# Side-chain replacements in a minibinder against a Vibrio DUF2623 protein

The target was a DUF2623 family protein from Vibrio.

Target sequence: MDDAQFELGKKDGYSAGTLVSGLAMSEKPQSYAVGYIAGYASYVASMEHGIKRAAYESGKLAFRYRVPRDIIKAIVLDDILKTTDNATYEWFENGVEAELEDFDKD

Starting binder sequence: MSSGEIARLLARHYPDPRARREIIALLRELGLEEAIEELEKIDPRDTDAVEEVLLNIGFASSNEEEARIAARLAELLREIEGR

Co-folded model of the target and the binder:
């Protein structure tokens, strides 16, 4: 893990007005993409009822940015959200499935 | 069928007036008045906005309530798609 790239991504993801496309993210190191997802998920989780939504959004972005799901589950679900709730893990998978379905339409 | 998939598929039917009335009636039966209020503010053809309202039901619900609501919405979805 490149800590500098992770922190840069986290800063950018937390304050993202418009999410970076999968193509644009493919030009970045994986550590940046992981940080970006973490930062965005942290922002979403700060909103009312945001834990399940943050899990859902992180699942979508894990697929969009081609980041291994186990990495995102560890960093977002376990560390940031600190969830032990099975329903929250299921929302992560719902997000992966939703983004996959959107990709397949194209 | 997951809560996310149910929300996505029901939202695709929401532009149809009959399906829309049935979805709203079920939400009312379930006591989900805030969701109904949000749906009334949006263009029923804006299926992305409809999906967002339906997803938020799951995000805001306890796990037990989410499972119960999902089962009822899935039943309605099957009825809509089976006619």
């Amino acid at each position: 893990m490149d800590d500098a790239q992770f922190e840069l991504g986290k800063k950018d993801g937390y304050s993202a007005g418009t999410l970076v496309s999968g193509l644009a993210m493919s030009e970045k190191p994986q550590s940046y993409a992981v940080g970006y997802i973490a930062g965005y998920a942290s922002y979403v989780a700060s909103m009312e009822h945001g834990i399940k939504r943050a899990a859902y959004e992180s699942g979508k972005l894990a697929f969009r940015y081609r980041v291994p799901r186990d990495i995102i589950k560890a960093i977002v679900l376990d560390d940031i959200l600190k969830t032990t709730d099975n329903a929250t893990y299921e929302w992560f998978e719902n997000g992966v499935e939703a983004e996959l379905e959107d990709f397949d339409k194209d | 069928m997951s809560s996310g998939e149910i929300a996505r598929l029901l939202a695709r039917h929401y532009p149809d007036p009959r399906a829309r009335r049935e979805i709203i009636a079920l939400l009312r039966e379930l006591g989900l008045e805030e969701a109904i209020e949000e749906l009334e503010k949006i263009d029923p053809r804006d299926t992305d906005a409809v999906e967002e309202v339906l997803l938020n039901i799951g995000f805001a619900s306890s796990n037990e309530e989410e499972a119960r609501i999902a089962a009822r919405l899935a039943e309605l979805l099957r009825e809509i798609e089976g006619r």

All structures and effects described here were computed, and none was confirmed by experiment.

## 1. Arginine 8 to glutamate

Arg8, in the binder's first helix, formed a salt bridge with the target's Glu101. When it became glutamate, the predicted strength of binding shrank. Glu8 placed a negative charge near the target's Glu101 and Asp102, probably turning attraction into repulsion.

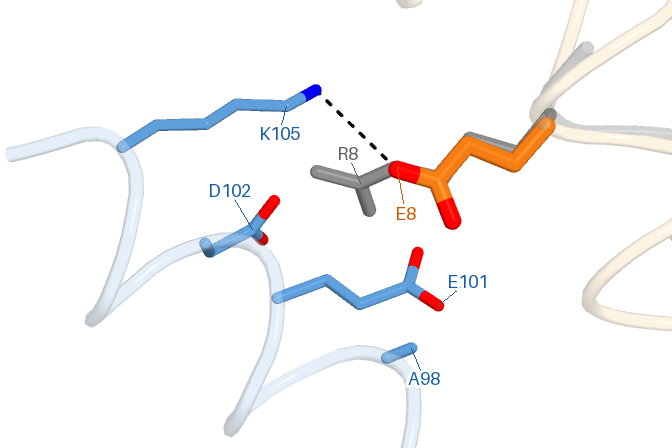
Arginine 8 to glutamate near target Glu101 and Asp102, with the old side chain gray, the new one orange and target residues blue. Each close-up shows one of several predicted models, with close polar atoms joined by dashes; the description keeps to bonds found in a majority of the models.

## 2. Arginine 8 to phenylalanine

The same arginine, partner of the target's Glu101, was replaced by an uncharged aromatic residue. Relative to the starting design, this reduced predicted binding. Phe8 only grazed the target's Lys105, which suggested that removing the salt bridge was costly even without added repulsion.

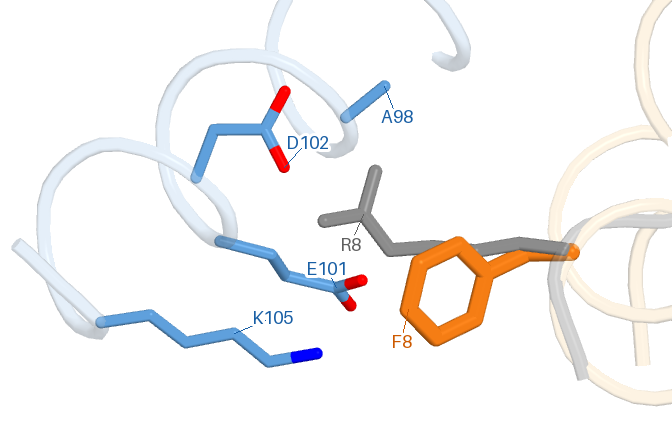
Arginine 8 to phenylalanine, with target Glu101, Asp102 and Lys105.

## 3. Serine 2 to valine and arginine 8 to isoleucine

Ser2, in the binder's N-terminal loop, hydrogen-bonded to the target's Asn94, while Arg8 paired with the target's Glu101. The double mutant was predicted to be strongly affinity-reducing. Val2 brushed the target's Trp91, Ile8 rested on its Ala98, and binder Ser3 lost contact with Trp91. New packing by binder Met1 and Arg12 apparently could not offset these losses.

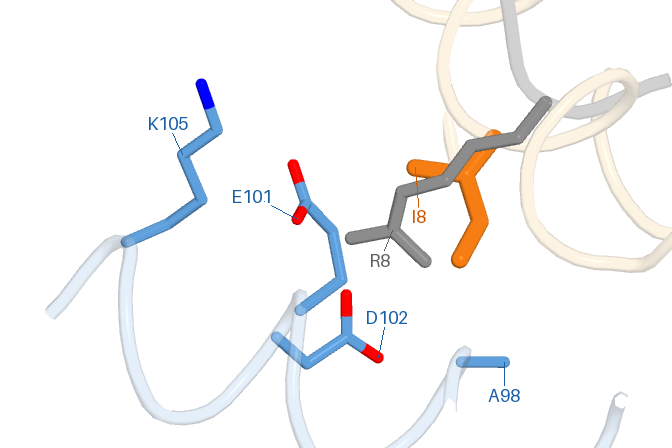
Arginine 8 to isoleucine, with target Ala98, Glu101 and Asp102.

## 4. Glutamate 5 to tyrosine and arginine 8 to tyrosine

Both replacements lay in the binder's first helix, where Glu5 had no persistent target contact and Arg8 paired with the target's Glu101. For this mutant, computed binding strength fell sharply. Both tyrosines lay against Glu101, but neutral rings were probably a poor substitute for a complementary charge.

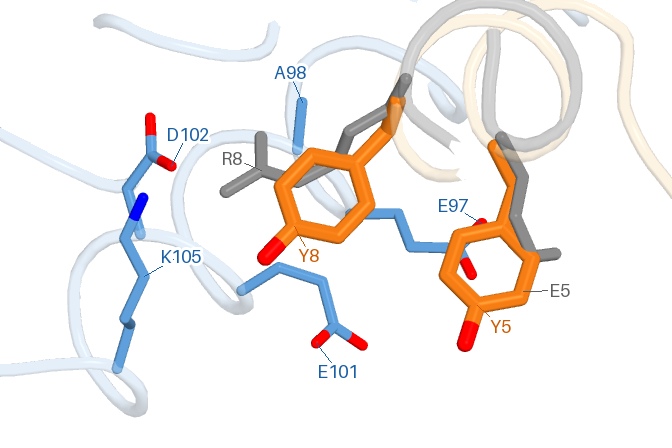
Glutamate 5 and arginine 8 to tyrosine, with target Glu97, Ala98 and Glu101.

## 5. Glutamate 5 to glutamine and leucine 54 to alanine

Neither Glu5 in the binder's first helix nor Leu54 in its fourth made lasting contact with the target. Together, the replacements improved predicted binding, and the mutant became the current lead.

Gln5 lay against the target's Glu97 and hydrogen-bonded to it, and binder Arg8 gained packing against the target's Glu101 and a hydrogen bond to its Ala98 backbone. Ala54 made no regular contact. A neutral amide plausibly suited this acidic surface better than a carboxylate, although neither replacement was tested alone.

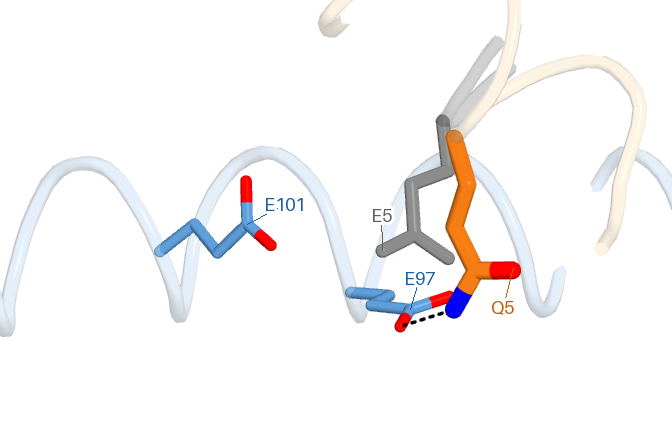
Glutamate 5 to glutamine, with target Glu97 and Glu101.

## 6. Phenylalanine 59 to glutamine and alanine 60 to glutamine

In the binder's fourth helix, Phe59 nestled among the target's Lys52, Arg53, Tyr56 and Trp91, and Ala60 touched the target's His49. The mutant was classed as strongly affinity-reducing in the prediction. No reliable bound arrangement emerged, so new contacts could not be assigned. Losing a ring from such a nonpolar environment was a likely cause, but Gln60 may also have contributed.

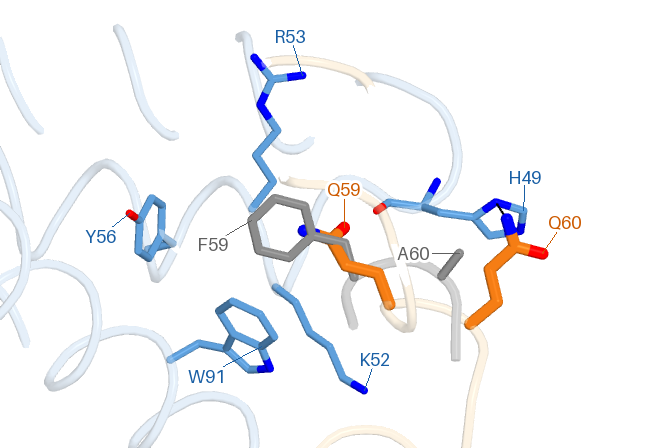
Phenylalanine 59 and alanine 60 to glutamine, with target His49, Lys52, Arg53, Tyr56 and Trp91.

## 7. Glycine 58 to phenylalanine

Gly58, also in the binder's fourth helix, made only glancing contact with the target's Lys52 and Trp91. With phenylalanine there, the expected strength of binding grew, and this mutant became the current lead, retaining Gln5 and Ala54. Phe58 settled against Trp91, probably covering nonpolar surface that glycine could not reach. The gain came despite the loss of the hydrogen bond between binder Ser2 and the target's Asn94.

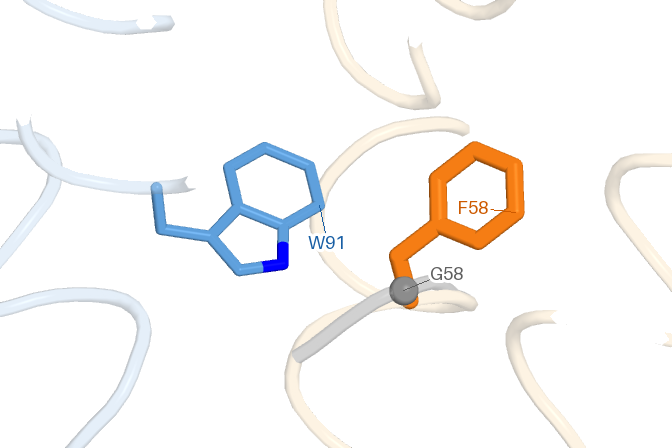
Glycine 58 to phenylalanine, with target Trp91.

## 8. Phenylalanine 59 to tyrosine

This replacement added a hydroxyl to the binder ring that contacted the target's Lys52, Arg53, Tyr56 and Trp91. Relative to the current lead, it reduced modelled binding. Tyr59 lost the Tyr56 contact, and binder Asn56 lost its hydrogen bond to Arg53, although the backbone of binder Phe58 gained one to Lys52. The site appeared to fit phenylalanine too closely to accept an extra polar group.

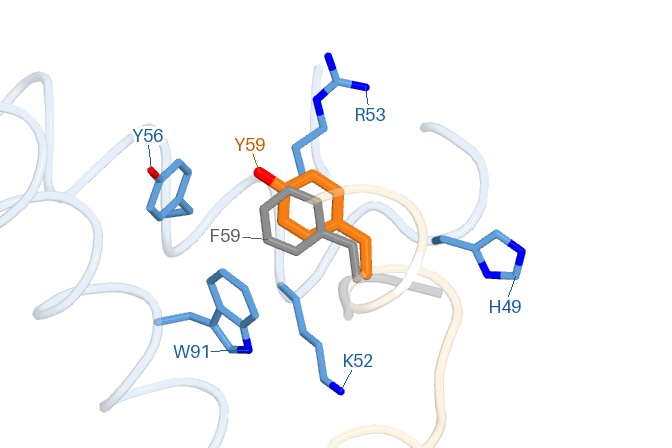
Phenylalanine 59 to tyrosine, with target Lys52, Arg53, Tyr56 and Trp91.

## 9. Asparagine 56 to leucine

Asn56, in the binder's fourth helix, hydrogen-bonded to the target's Arg53. The leucine mutant was predicted to be affinity-neutral, and the current lead was kept. Leu56 only skimmed Arg53, so the hydrogen bond seemed to contribute little.

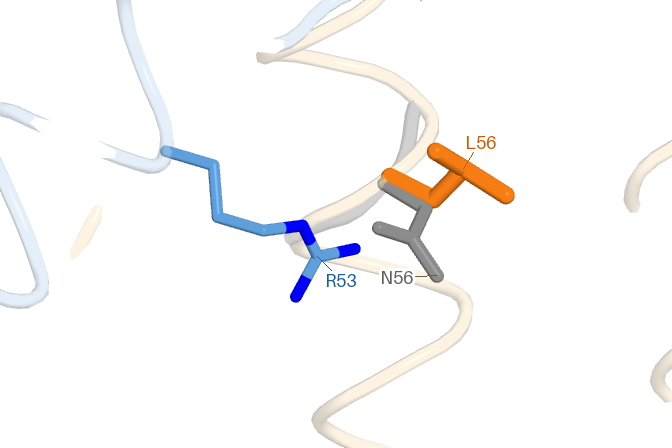
Asparagine 56 to leucine, with target Arg53.

## 10. Leucine 55 to serine and glutamate 66 to arginine

Leu55, in the binder's fourth helix, lay against the target's Tyr56 and Trp91. Glu66, in the fifth, formed a salt bridge with the target's Lys52 and both touched and hydrogen-bonded to Trp91. For the double mutant, predicted binding strength dropped steeply, and its placement on the target was uncertain. Serine offered little nonpolar surface and arginine would be expected to repel Lys52, so either could have been responsible.

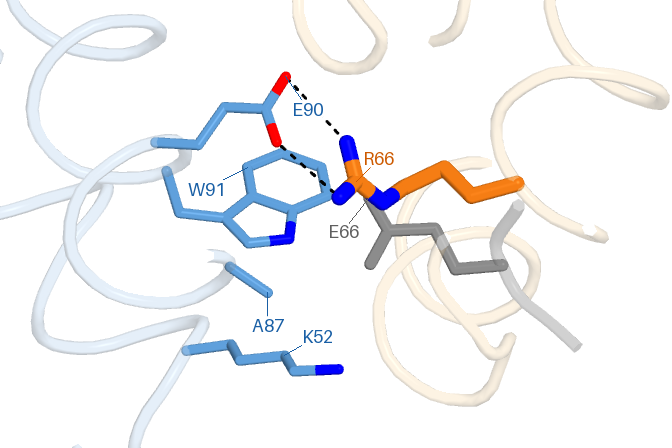
Glutamate 66 to arginine, with target Lys52, Glu90 and Trp91.

## 11. Glutamate 51 to phenylalanine and phenylalanine 59 to asparagine

In the binder's fourth helix, Glu51 lightly touched the target's Tyr56, while Phe59 contacted that residue and the target's Lys52, Arg53 and Trp91. The replacements greatly reduced computed binding relative to the current lead, and no dependable complex was obtained. As in mutant 6, a polar amide probably could not stand in for the ring at position 59, though the role of Phe51 was unresolved.

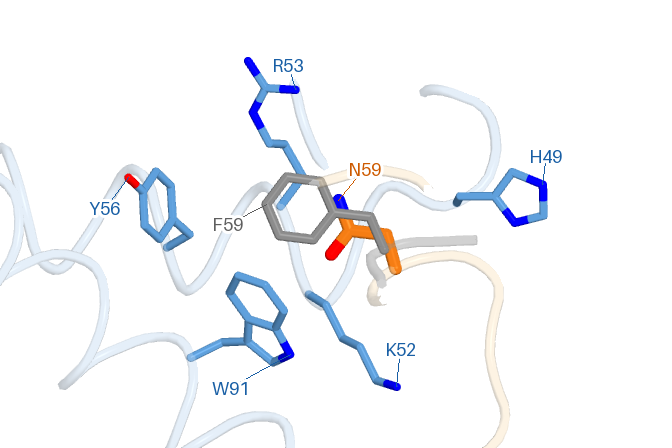
Phenylalanine 59 to asparagine, with target Lys52, Arg53, Tyr56 and Trp91.

## 12. Serine 3 to threonine and leucine 55 to phenylalanine

Ser3, in the binder's first helix, touched the target's Trp91, and binder Leu55 touched both Trp91 and the target's Tyr56. The prediction classed this mutant as strongly affinity-reducing.

Both new residues kept those contacts, and Thr3 added a hydrogen bond to the target's Asn94. Binder Arg8 gained a salt bridge with the target's Glu97 but lost its hold on Ala98, and binder Gln5 no longer lay against Glu97. Extra bulk around Trp91, from either replacement, may have displaced the first helix.

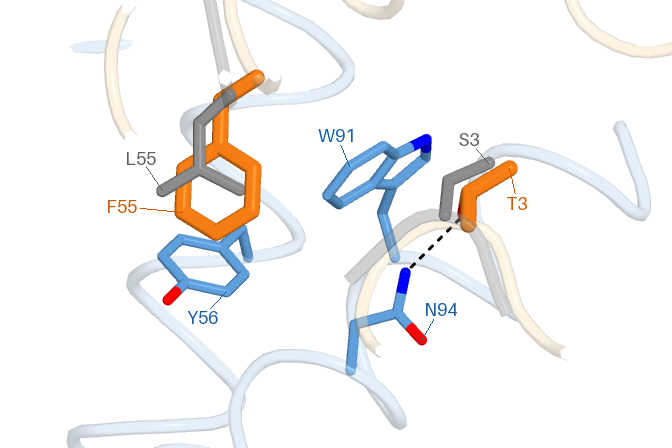
Leucine 55 to phenylalanine and serine 3 to threonine, with target Tyr56, Trp91 and Asn94.

## 13. Arginine 8 to leucine and asparagine 56 to aspartate

In the current lead, Arg8 formed salt bridges with the target's Glu101 and Asp102, lay against its Ala98 and Glu101, and hydrogen-bonded to the Ala98 backbone. Binder Asn56 hydrogen-bonded to the target's Arg53. For this mutant, the expected strength of binding declined.

Leu8 kept only the packing against Ala98, and binder Ser61 lost its backbone hydrogen bond to the target's Lys52. Asp56 formed a salt bridge with Arg53, which apparently did not make up for the missing arginine.

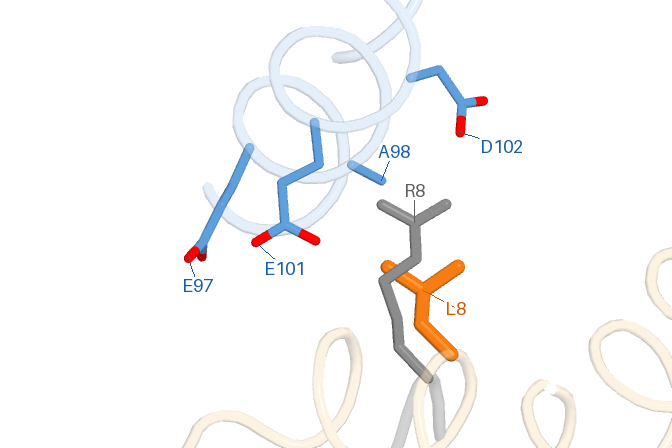
Arginine 8 to leucine, with target Ala98, Glu101 and Asp102.

## 14. Serine 3 to leucine

Binder Ser3, which rested against the target's Trp91, was replaced by a larger, nonpolar residue. This lowered predicted binding relative to the current lead. Leu3 still touched Trp91, while binder Ser2 gained a hydrogen bond to the target's Glu97 and binder Ser61 lost its backbone bond to the target's Lys52. These shifts hinted that a larger side chain disturbed the binder's seating.

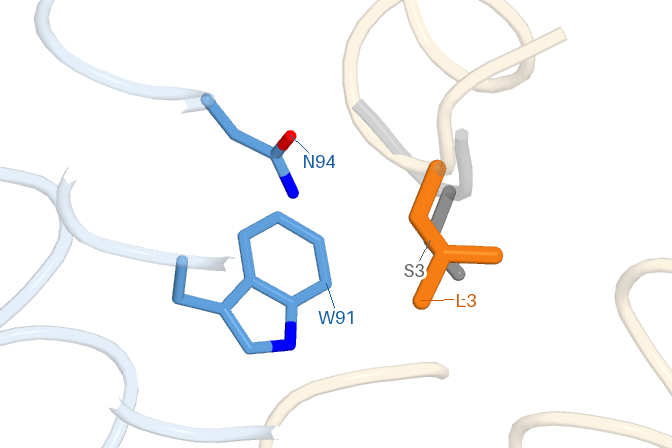
Serine 3 to leucine, with target Trp91 and Asn94.

## 15. Phenylalanine 58 to aspartate

Binder Phe58 lay against the target's Trp91. The aspartate mutant was computed to be affinity-reducing. Asp58 still touched Trp91 and made a backbone hydrogen bond to the target's Lys52, but binder Arg8 lost its bond to the target's Ala98 backbone. A short, charged side chain was probably a poorer partner for the indole than a phenyl ring.

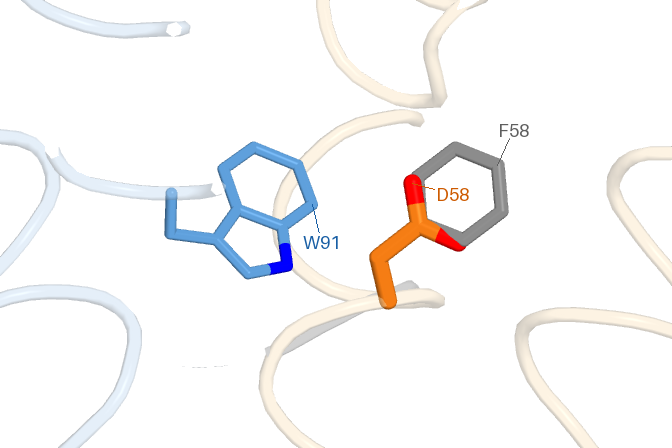
Phenylalanine 58 to aspartate, with target Trp91.

## 16. Glutamate 52 to leucine and phenylalanine 58 to tryptophan

In the binder's fourth helix, Glu52 formed a salt bridge with the target's Arg53, and Phe58 contacted the target's Trp91. With both replaced, modelled binding strength shrank markedly. Trp58 remained against Trp91, but Leu52 found no stable partner, and binder Asn56 also let go of Arg53. Losing both polar links to Arg53 was a plausible cause, although tryptophan may also have been too large.

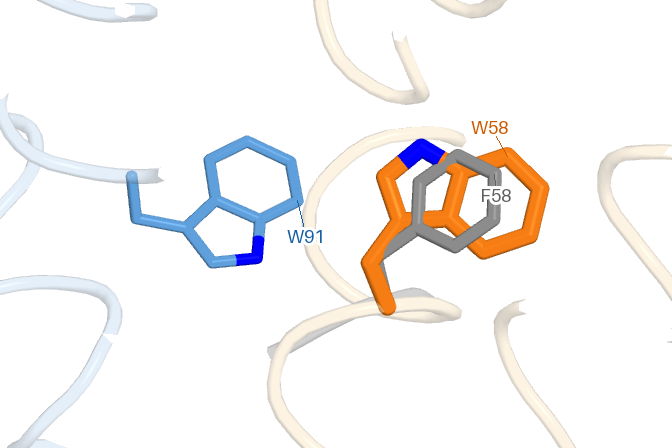
Phenylalanine 58 to tryptophan, with target Trp91.

## 17. Phenylalanine 59 to tyrosine and glutamate 66 to arginine

Binder Phe59 and Glu66 both engaged the target's Lys52 and Trp91, and Phe59 also reached its Arg53 and Tyr56. Relative to the current lead, the replacements severely reduced predicted binding, and no trustworthy bound structure resulted. Tyr59 alone had been less damaging in mutant 8, which implicated Arg66 in the further loss, probably through its positive charge beside Lys52.

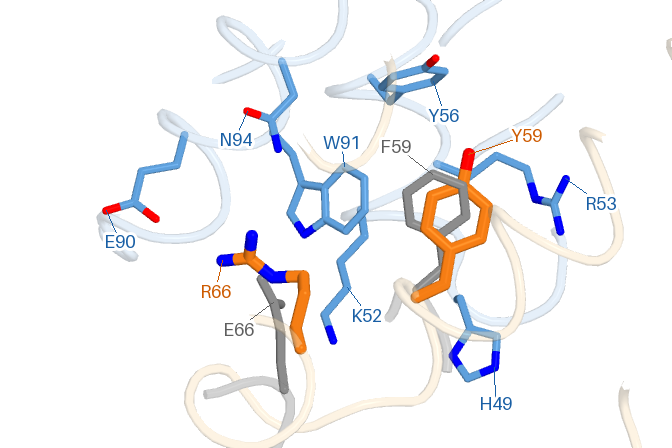
Phenylalanine 59 to tyrosine and glutamate 66 to arginine, with target Lys52, Arg53, Tyr56 and Trp91.

## 18. Arginine 8 to glycine and leucine 55 to tyrosine

Binder Arg8 engaged the target's Ala98, Glu101 and Asp102, and binder Leu55 lay against the target's Tyr56 and Trp91. This mutant was predicted to be strongly affinity-reducing. Tyr55 kept both contacts and added a hydrogen bond to Tyr56, whereas Gly8 made no sustained contact. The lost salt bridges and glycine's poor helix propensity probably mattered, but a cost from Tyr55 could not be excluded.

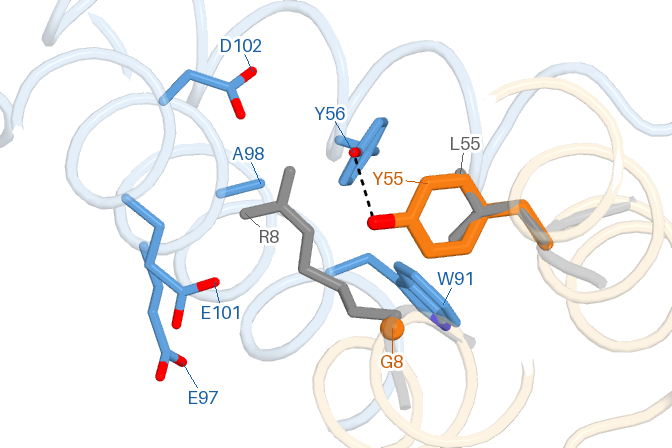
Leucine 55 to tyrosine and arginine 8 to glycine, with target Tyr56, Trp91, Ala98, Glu101 and Asp102.

## Final design and preferences of the target

The best design was mutant 7, which carried glutamate 5 to glutamine, leucine 54 to alanine and glycine 58 to phenylalanine. It was predicted to bind far better than the starting design, and its interface was modelled with confidence.

Final binder sequence: MSSGQIARLLARHYPDPRARREIIALLRELGLEEAIEELEKIDPRDTDAVEEVALNIFFASSNEEEARIAARLAELLREIEGR

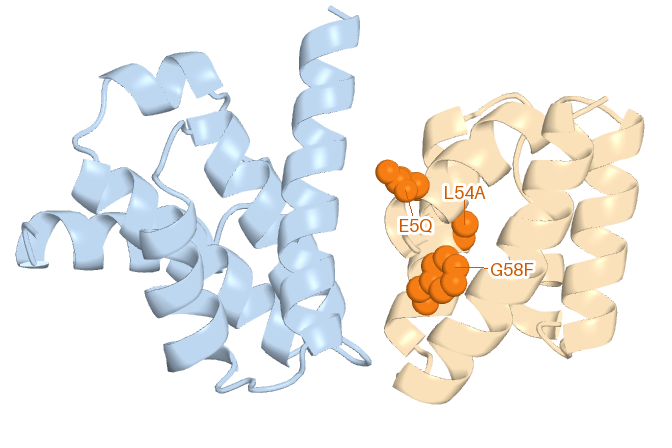
The final complex, with the target pale blue, the binder pale orange and side chains that differ from the start as orange spheres.

The predictions favored nonpolar cover for the target's Tyr56 and Trp91, supplied by binder Leu55, Phe58 and Phe59. Phenylalanine was preferred to glycine or aspartate at position 58, and to tyrosine at 59. Leucine remained the best-supported choice at 55, although its alternatives were tested only in double mutants. At position 3, small serine was favored over leucine.

Around this core, the predictions favored complementary charges. The target's Glu101 and Asp102 called for arginine at binder position 8, and every mutant lacking it fared worse. Neutral glutamine at position 5 appeared to suit the target's Glu97. The target's Lys52 and Arg53 were met by binder Glu66 and Glu52, while position 56 tolerated leucine.

The changes to avoid, according to the predictions, were removing Arg8, putting polar groups at position 59, placing a positive charge at 66 and, less certainly, adding bulk at 3 or 55.